Q: What surface of the target does the binder cover?

A: A patch of several helices and their neighbouring loops, with a mix of nonpolar, polar and charged side chains. The target is a carboxymuconolactone decarboxylase-like domain-containing protein from Herpotrichiellaceae, possibly just one domain of it. All structures and binding effects here come from computation, and none is an experimental measurement.

Q: The binder is a 64-residue minibinder, and these are the sequences.

Target: MSSRLGLIDPASLSVEQKEAYDIMDGYTTQRYGESPTIKREDGCLLGPFGVQLHLPGIAQHFVGIGKTLLAVPGLSARAREVAINVVGAHTKAAYEHAAHARAALTLGFSKAQLDEIESGVCPADLGDDEKVAFDVATELLERPGPLREDVWQRAVGVLGNSGAMVLVQYIGWYRYIATILNGFDVQVPESR

Starting binder: SELDELKREAIEAIKEAFKKKRDGDDDDDEIDELYDQVIFAVNNITSDDDADLKILRSLIKKYQ

Predicted structure:
């Protein structure tokens, strides 16, 4: 059992589930390759993709948002990962947080920088766009209400309009993903 | 595209580097997990921004 909902066997999909499965399998293969943390050897989709099979009508929209956000220019992979790791530190959705902490190491973040982000401290040696990603994500996660105007103006000044837009969208998007992971207690896959 | 070419080159370099590591320790799950982590990160680089292309070139250099 990898969540409260259980895994859906790909051999016994309904018509709607098969359509959702094919959409999500195609997307994840293109984006993540053949990762055992996304799809198990028996074909069961894991993580949030496994959850969405229980509500198959959402799958195309879930994939569509992810695809759209990746296509918007103005936010570097490193700045994106800072924001995602801030969300992970705040929401404690272990599946998503573990994957993105590992991705951050490959993007050149040190273990010390990741430990600081995990503890809610912005590393001093980040680039300006990465510091903006940290600060915007932290503010949006820690309190309700509008992003402060000075924080918004700094984000636009550093990232441009497109980068600031997609940054805010990613923070909300990964909070949405964390909510479904935590709501259904999605487990981190075991080692191979 | 330059993005696609750099990603292909990075993935090839990573595969070769990890093949050599596995030949020295075929049963090390730590090596397999690191491989999966590095491939995941490369596949999440999806723009042709100069910063992203620089990361790909750095990964190629690291694993060649």
């Amino acid at each position: 059992m990898s969540s409260r909902l259980g895994l859906i066997d790909p051999a016994s999909l309904s018509v709607e589930q098969k359509e959702a499965y094919d959409i999500m399998d195609g997307y994840t293969t293109q984006r993540y390759g053949e990762s055992p943390t996304i799809k198990r050897e028996d074909g069961c989709l894991l993580g949030p993709f496994g959850v969405q099979l229980h509500l198959p009508g959402i799958a195309q929209h879930f994939v569509g948002i992810g695809k759209t956000l990746l296509a918007v220019p103005g936010l570097s992979a490193r700045a994106r990962e800072v924001a995602i790791n801030v969300v992970g530190a705040h929401t404690k959705a272990a599946y998503e947080h573990a994957a993105h902490a590992r991705a951050a190491l490959t993007l050149g973040f040190s273990k010390a920088q990741l430990d600081e982000i995990e503890s809610g401290v912005c590393p001093a040696d980040l680039g300006d766009d990465e510091k903006v990603a940290f600060d915007v994500a932290t503010e949006l996660l820690e309190r309700p209400g509008p992003l402060r105007e000075d924080v918004w103006q700094r984000a636009v000044g550093v990232l441009g309009n497109s980068g600031a837009m997609v940054l805010v969208q990613y923070i909300g998007w990964y909070r949405y993903i964390a909510t479904i992971l935590n709501g259904f207690d999605v487990q981190v896959p075991e080692s191979r | 595209s330059e993005l696609d070419e750099l990603k292909r080159e990075a993935i090839e370099a990573i595969k070769e580097a990890f093949k050599k590591k596995r030949d020295g320790d075929d049963d090390d799950d730590e090596i397999d997990e690191l491989y999966d982590q590095v491939i995941f990160a490369v596949n999440n680089i999806t723009s042709d921004d100069d910063a992203d292309l620089k990361i790909l070139r750095s990964l190629i250099k690291k694993y060649q």

What happens with F40Y in the binder's second helix together with L59E in its third?

A: Predicted affinity falls. One change adds a hydroxyl to an aromatic ring, and the other makes a nonpolar side chain acidic. Neither the start nor this variant can be placed reliably on the target, so contacts offer no explanation, and the two effects cannot be separated.

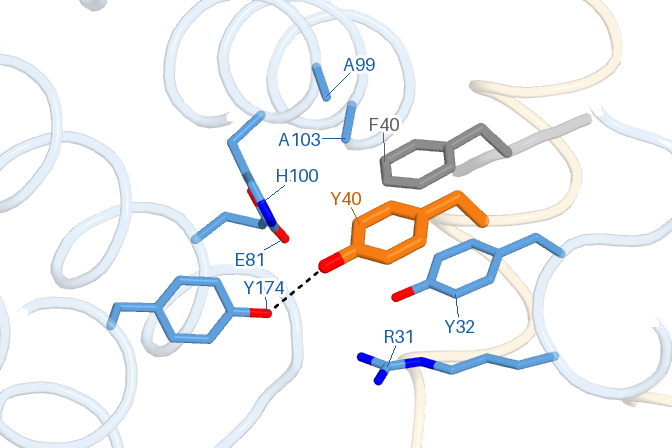
F40Y near target residues including Arg31, Tyr32 and His100, with the old side chain gray, the new one orange and the target's residues blue. Each close-up shows one of several predicted models, with close polar atoms joined by dashes; the text goes by what most predictions agree on, which may be fewer bonds.

Q: And L59Y alone?

A: The modelled interaction gets weaker than at the start. Tyrosine is bulkier and more polar than leucine, but with the binding position still uncertain, the cause is unclear.

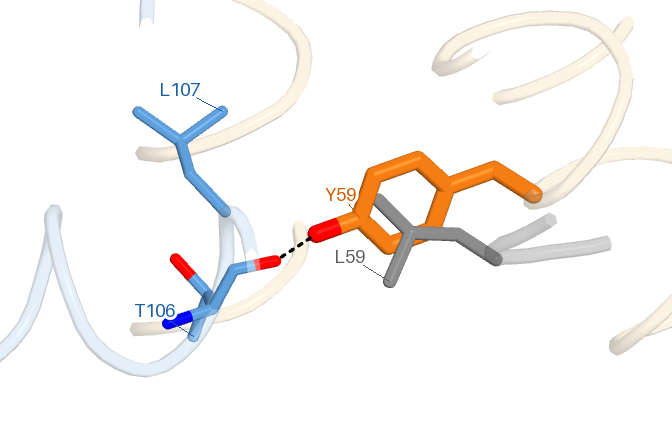
L59Y beside the target's Thr106 and Leu107.

Q: What about E33G, in the second helix?

A: It is predicted to be tolerated, with no real gain. Glycine removes a charge and generally loosens a helix, but there is no dependable model of the complex in which to trace either effect. The start remains the best design so far.

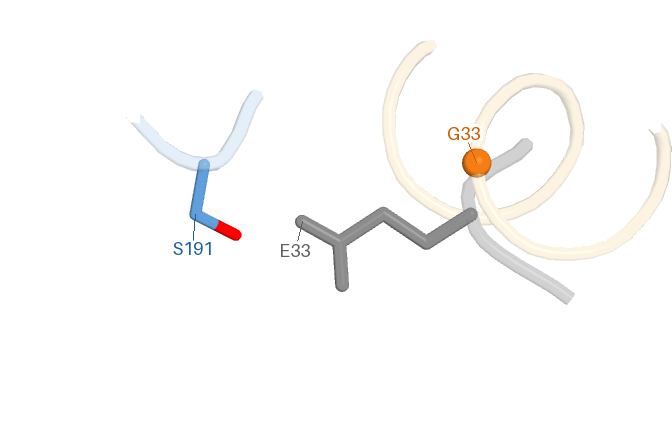
E33G with the target's Ser191.

Q: How does V38L fare, further along that helix?

A: It is expected to reduce affinity. Leucine adds a carbon and usually suits helices better than valine, yet that does not help here. How the binder sits is again unresolved.

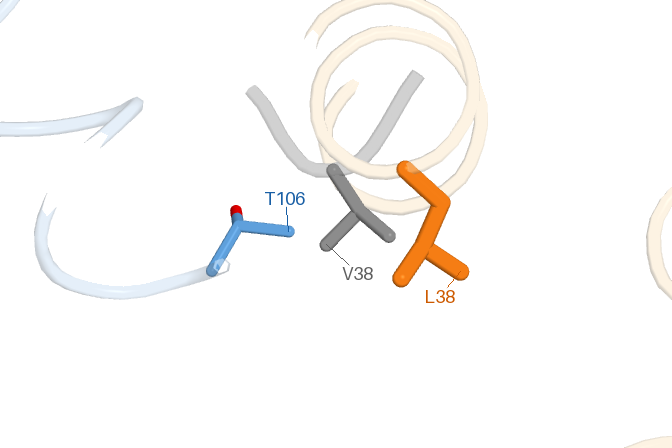
V38L beside the target's Thr106.

Q: What does I55V do in the third helix?

A: Predicted affinity rises, and this becomes the best design so far. The binder now settles into a well-defined position, with Val55 resting against the target's Arg78 and Leu107. Valine is one carbon smaller than isoleucine, which suggests a snug site that takes a compact nonpolar side chain.

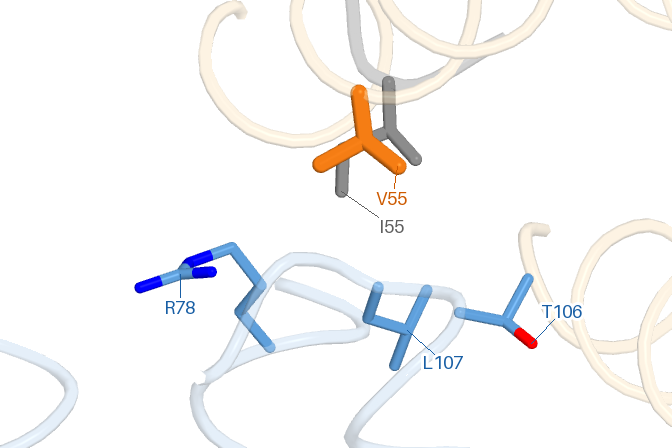
I55V with the target's Arg78, Thr106 and Leu107.

Q: With Val55 in place, what about F40Y by itself?

A: Predicted affinity is about level, and the change is not kept. Phe40 lies against the target's Tyr32, His100 and Ala103, whereas tyrosine touches Arg31 and Tyr32. The binder's Ala41 also leaves Ala103. Either ring seems able to serve, perhaps because both retain Tyr32.

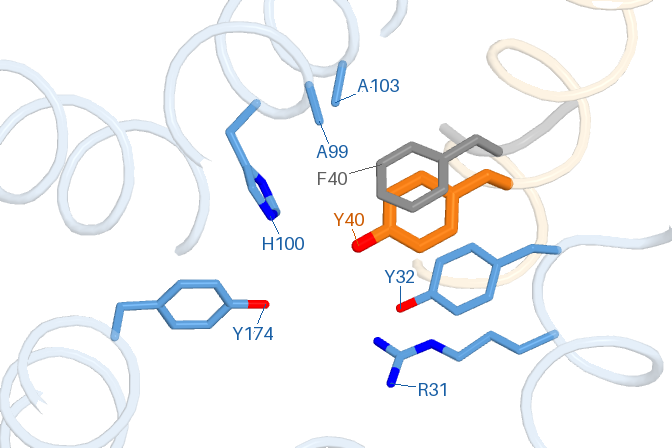
F40Y among target residues including Arg31, Tyr32, His100 and Ala103.

Q: What follows from D49F, in the loop between the binder's second and third helices?

A: A predicted gain, which is carried forward. Asp49 only grazes the target's loop from Gly74 to Ser76, while phenylalanine lies against Gly74 and Ser76. The binder's Asp52 also gains a hydrogen bond to the backbone of target Arg78. Small residues leave a loop's backbone exposed, and a flat ring plausibly covers it better than a short, charged group.

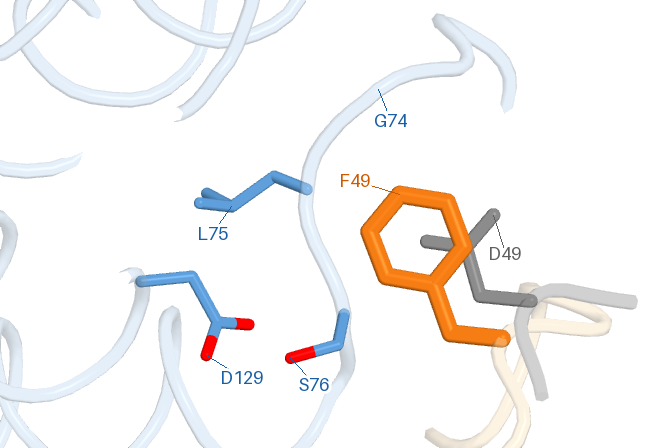
D49F beside the target's Gly74, Leu75 and Ser76.

Q: Now I39M in the second helix, along with S47E in the loop?

A: The modelled interaction gets stronger, and both changes stay. Ile39 brushes the target's Tyr32, and Met39 has no lasting contact. Ser47 skims target residues 75 to 77, whereas the longer glutamate reaches Pro73 and hydrogen-bonds to the Gly74 backbone.

Elsewhere, the binder's Asp32, Glu33 and Asp36 pick up the target's Pro36, Thr37 and Ser35 respectively, while binder Thr46 loses a hydrogen bond to the backbone of target Leu70. Glu47 has the more visible role, but neither change can be credited alone.

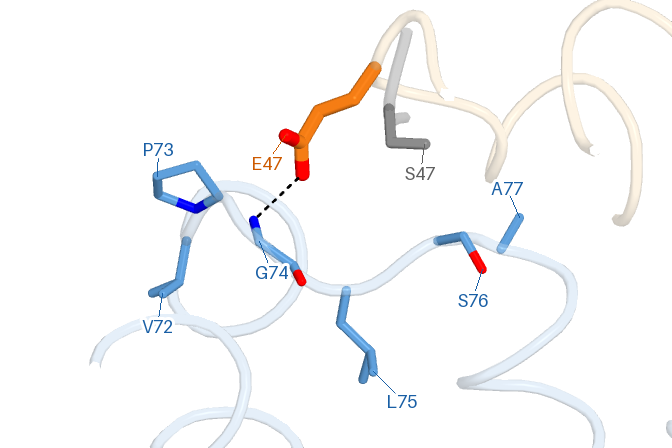
S47E with the target's residues from Val72 to Ala77.

Q: What about I45L, also in the loop?

A: Predicted affinity falls sharply, so Ile45 stays. It nestles against the target's Ala77 and Leu107, and with leucine the binder no longer has a reliable placement. The two side chains are the same size but branch at different carbons, so shape probably matters here.

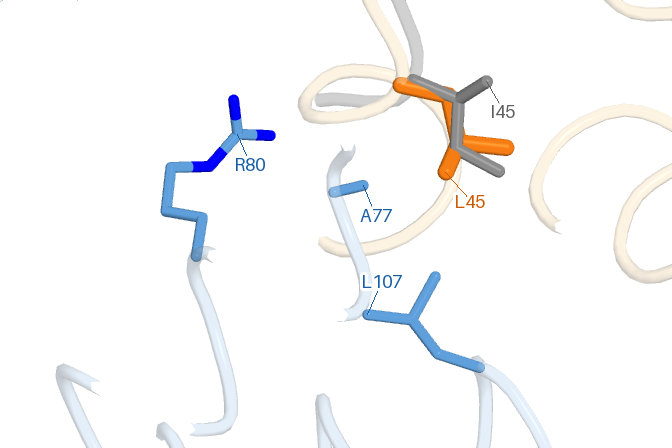
I45L with the target's Ala77, Arg80 and Leu107.

Q: And L59A?

A: That is a predicted loss. Leu59 leans on the target's Thr106, a contact alanine does not sustain, and the binder's Ile45 comes away from target Ala77. Since tyrosine also does worse than leucine, a medium-sized aliphatic side chain seems to fit best.

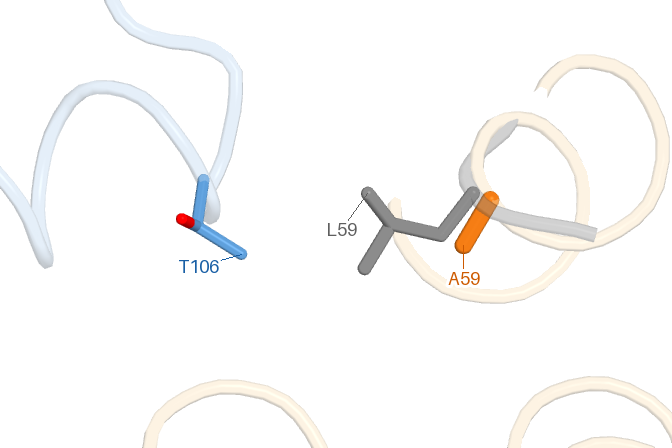
L59A beside the target's Thr106.

Q: How does F49Y compare with the best design so far?

A: It is expected to reduce affinity. Both rings cover the target's Gly74, Leu75 and Ser76, and tyrosine even adds hydrogen bonds to the backbone of the first two, so the contacts do not explain the loss. Possibly those bonds fail to repay the cost of taking the hydroxyl out of water.

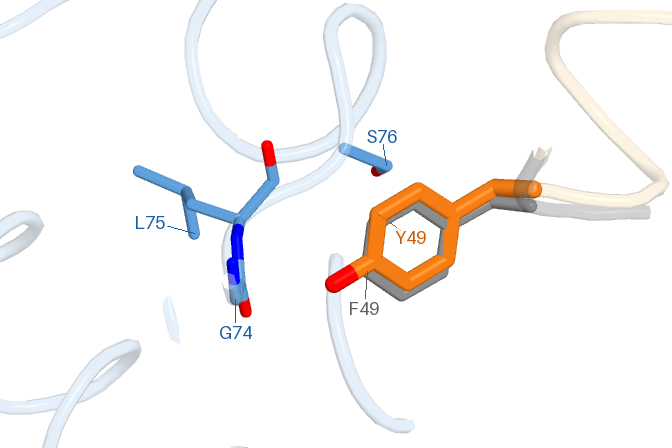
F49Y against the target's Gly74, Leu75 and Ser76.

Q: What of Q37H in the second helix, combined with E47R?

A: The pair is predicted to be very damaging. Gln37 touches the target's Ala99 and Arg102, while histidine keeps only Arg102 and hydrogen-bonds to it. Arg47 gives up Pro73 and Gly74 to bond with the backbone of target Ala71. The binder's Asp32, Glu33 and Asn44 lose their contacts with the target's Pro36, Thr37 and Leu70. Such scattered losses suggest a shifted binder, though either change could be responsible.

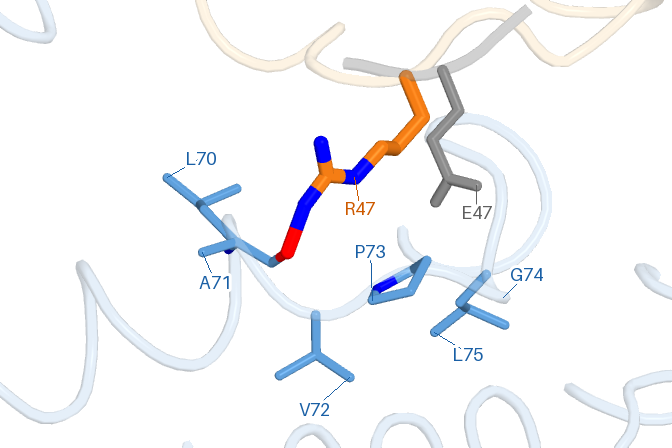
E47R with the target's residues from Leu70 to Leu75.

Q: And E47K on its own?

A: The modelled interaction gets much weaker. Where Glu47 holds the target's Pro73 and Gly74, lysine leaves the whole binding position uncertain. A carboxylate can accept a hydrogen bond from a backbone NH, which lysine's charged amine cannot. Together with the arginine variant, this suggests that positive charge is poorly suited here.

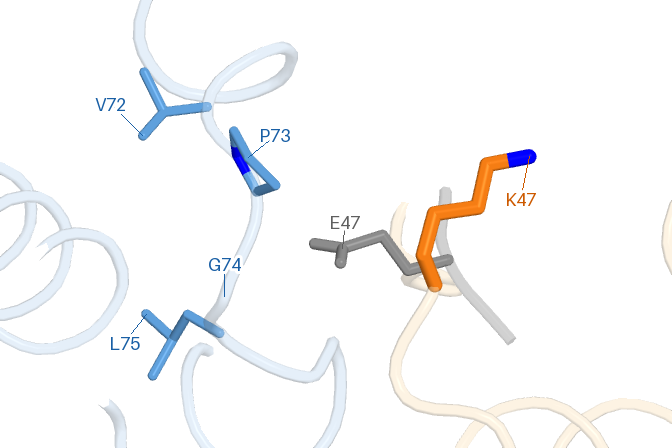
E47K laid onto the earlier design's pose, with the target's Val72 to Leu75.

Q: What does A41V do in the second helix?

A: It is expected to enhance affinity and joins the best design so far. Ala41 touches the target's Thr106 and Leu107, and valine reaches Ala103 as well, its two extra methyl groups probably filling spare room.

The helix's acidic residues also rearrange. Glu33 replaces Asp32 against target Pro36, and Asp36 gains target Gly33 but loses its hydrogen bond to Ser35. Asp29 leaves the backbone of target Arg192 and ends up near the target's Glu41, a possible source of repulsion.

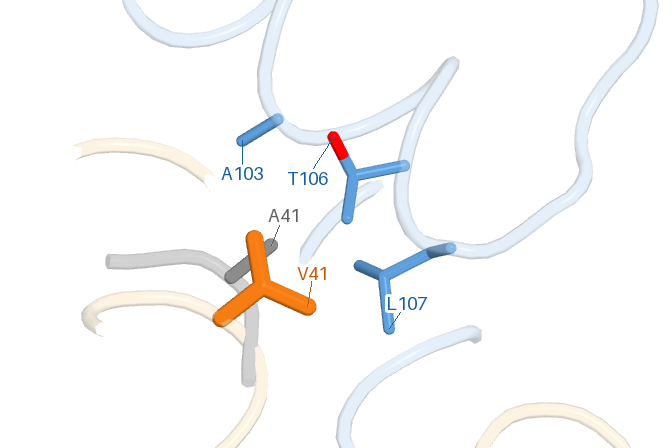
A41V with the target's Ala103, Thr106 and Leu107.

Q: What about Q37A together with F49N?

A: Predicted affinity falls. Gln37 by now hydrogen-bonds to the target's Thr106 and the Arg102 backbone, whereas alanine merely touches Arg102. Asn49 only grazes Ser76 on the target loop that phenylalanine covers. The binder's Glu33 loses target Pro36 and Thr37, while its Asp29 moves from target Glu41 to bond with Ser191 and Arg192. Both smaller side chains give up contacts, so the blame cannot be divided.

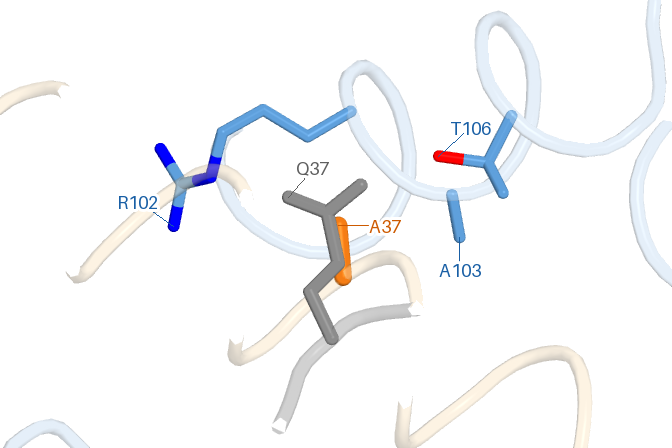
Q37A with the target's Arg102, Ala103 and Thr106.

Q: And A51S, in the third helix?

A: The modelled interaction is essentially unchanged, and Ala51 is retained. Alanine sits at the fringe of the target's Arg78 and Glu130, and serine is just as loosely engaged with these and Ser76. The binder's Asp36 loses target Gly33 at no evident cost. Position 51 seems peripheral enough for either small residue.

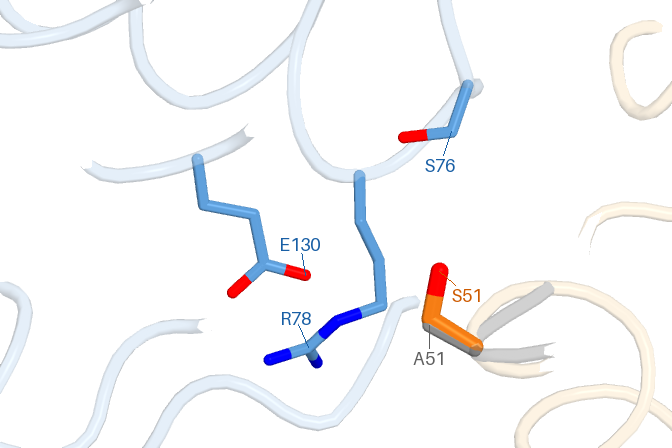
A51S near the target's Ser76, Arg78 and Glu130.

Q: How does T46H, in the loop, turn out?

A: As a large predicted loss. Both residues touch the target's Leu70, so the local contact does not account for it. Farther away, the binder's Glu33 and Asp36 lose target Pro36 and Gly33, and Asp29 moves off target Glu41. The bulkier ring may nudge the binder out of position.

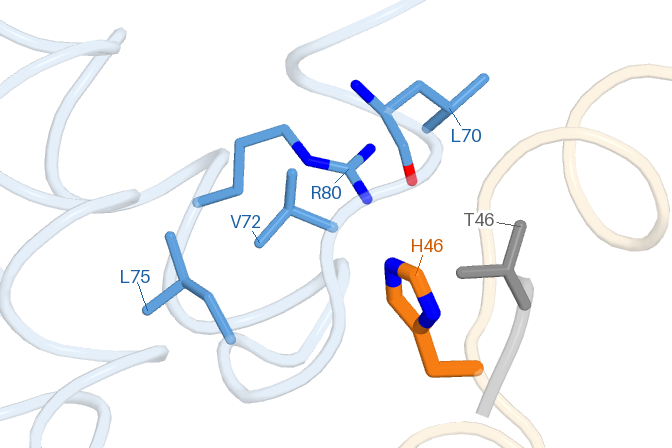
T46H with the target's Leu70, Val72, Leu75 and Arg80.

Q: What about V55W?

A: It is expected to reduce affinity greatly. Val55 fits against the target's Arg78 and Leu107, while with tryptophan no dependable arrangement emerges. Isoleucine also leaves the complex unresolved, which supports the idea of a site with little room.

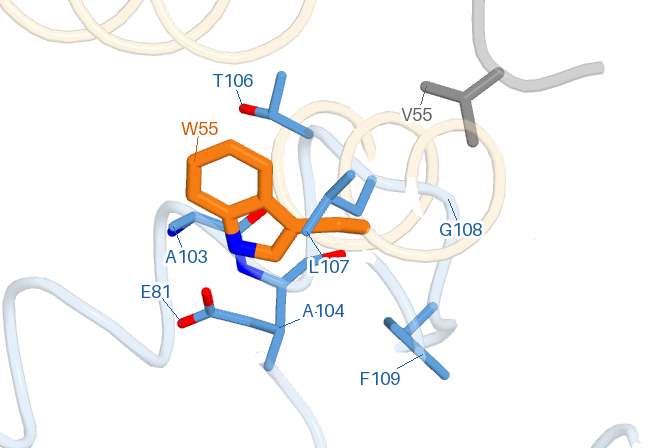
V55W laid onto the earlier design's pose, with target residues including Ala103, Thr106 and Leu107.

Q: Which design comes out best overall?

A: The one carrying I39M, A41V, S47E, D49F and I55V. Its predicted affinity is far above that of the start, and its interface is modelled with confidence.

Final binder: SELDELKREAIEAIKEAFKKKRDGDDDDDEIDELYDQVMFVVNNITEDFDADLKVLRSLIKKYQ

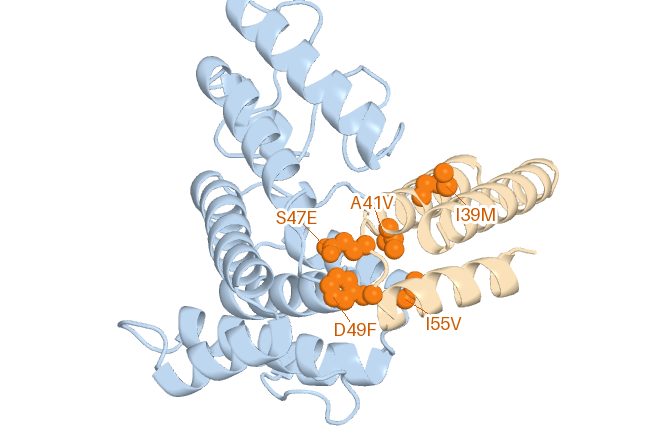
The final complex, with the target pale blue, the binder pale orange and the side chains that differ from the start as orange spheres.

Q: So what does this target want from a binder?

A: The predictions favor closely fitted aliphatic side chains around the target's Ala103, Thr106 and Leu107: valine at binder positions 38, 41 and 55, isoleucine at 45 and leucine at 59. Along the target's loop from Pro73 to Ser76, they favor glutamate at 47 and phenylalanine at 49, with a compact Thr46 against target Leu70. Either phenylalanine or tyrosine at 40 can meet target Tyr32.

Polar contacts complete the modelled interface, though their individual worth is less certain. The binder's Glu33 forms a salt bridge with target Arg102, and Gln37 bonds to Arg102 and Thr106. Binder Asp36 and Asp52 bond to the target's backbone, and Asn44 to its Arg31 and Arg80.

The predictions argue against extra bulk at 46 or 55, positive charge at 47, a hydroxyl on the ring at 49, and alanine or tyrosine at 59. Even a change as mild as isoleucine to leucine at 45 is predicted to cost a great deal.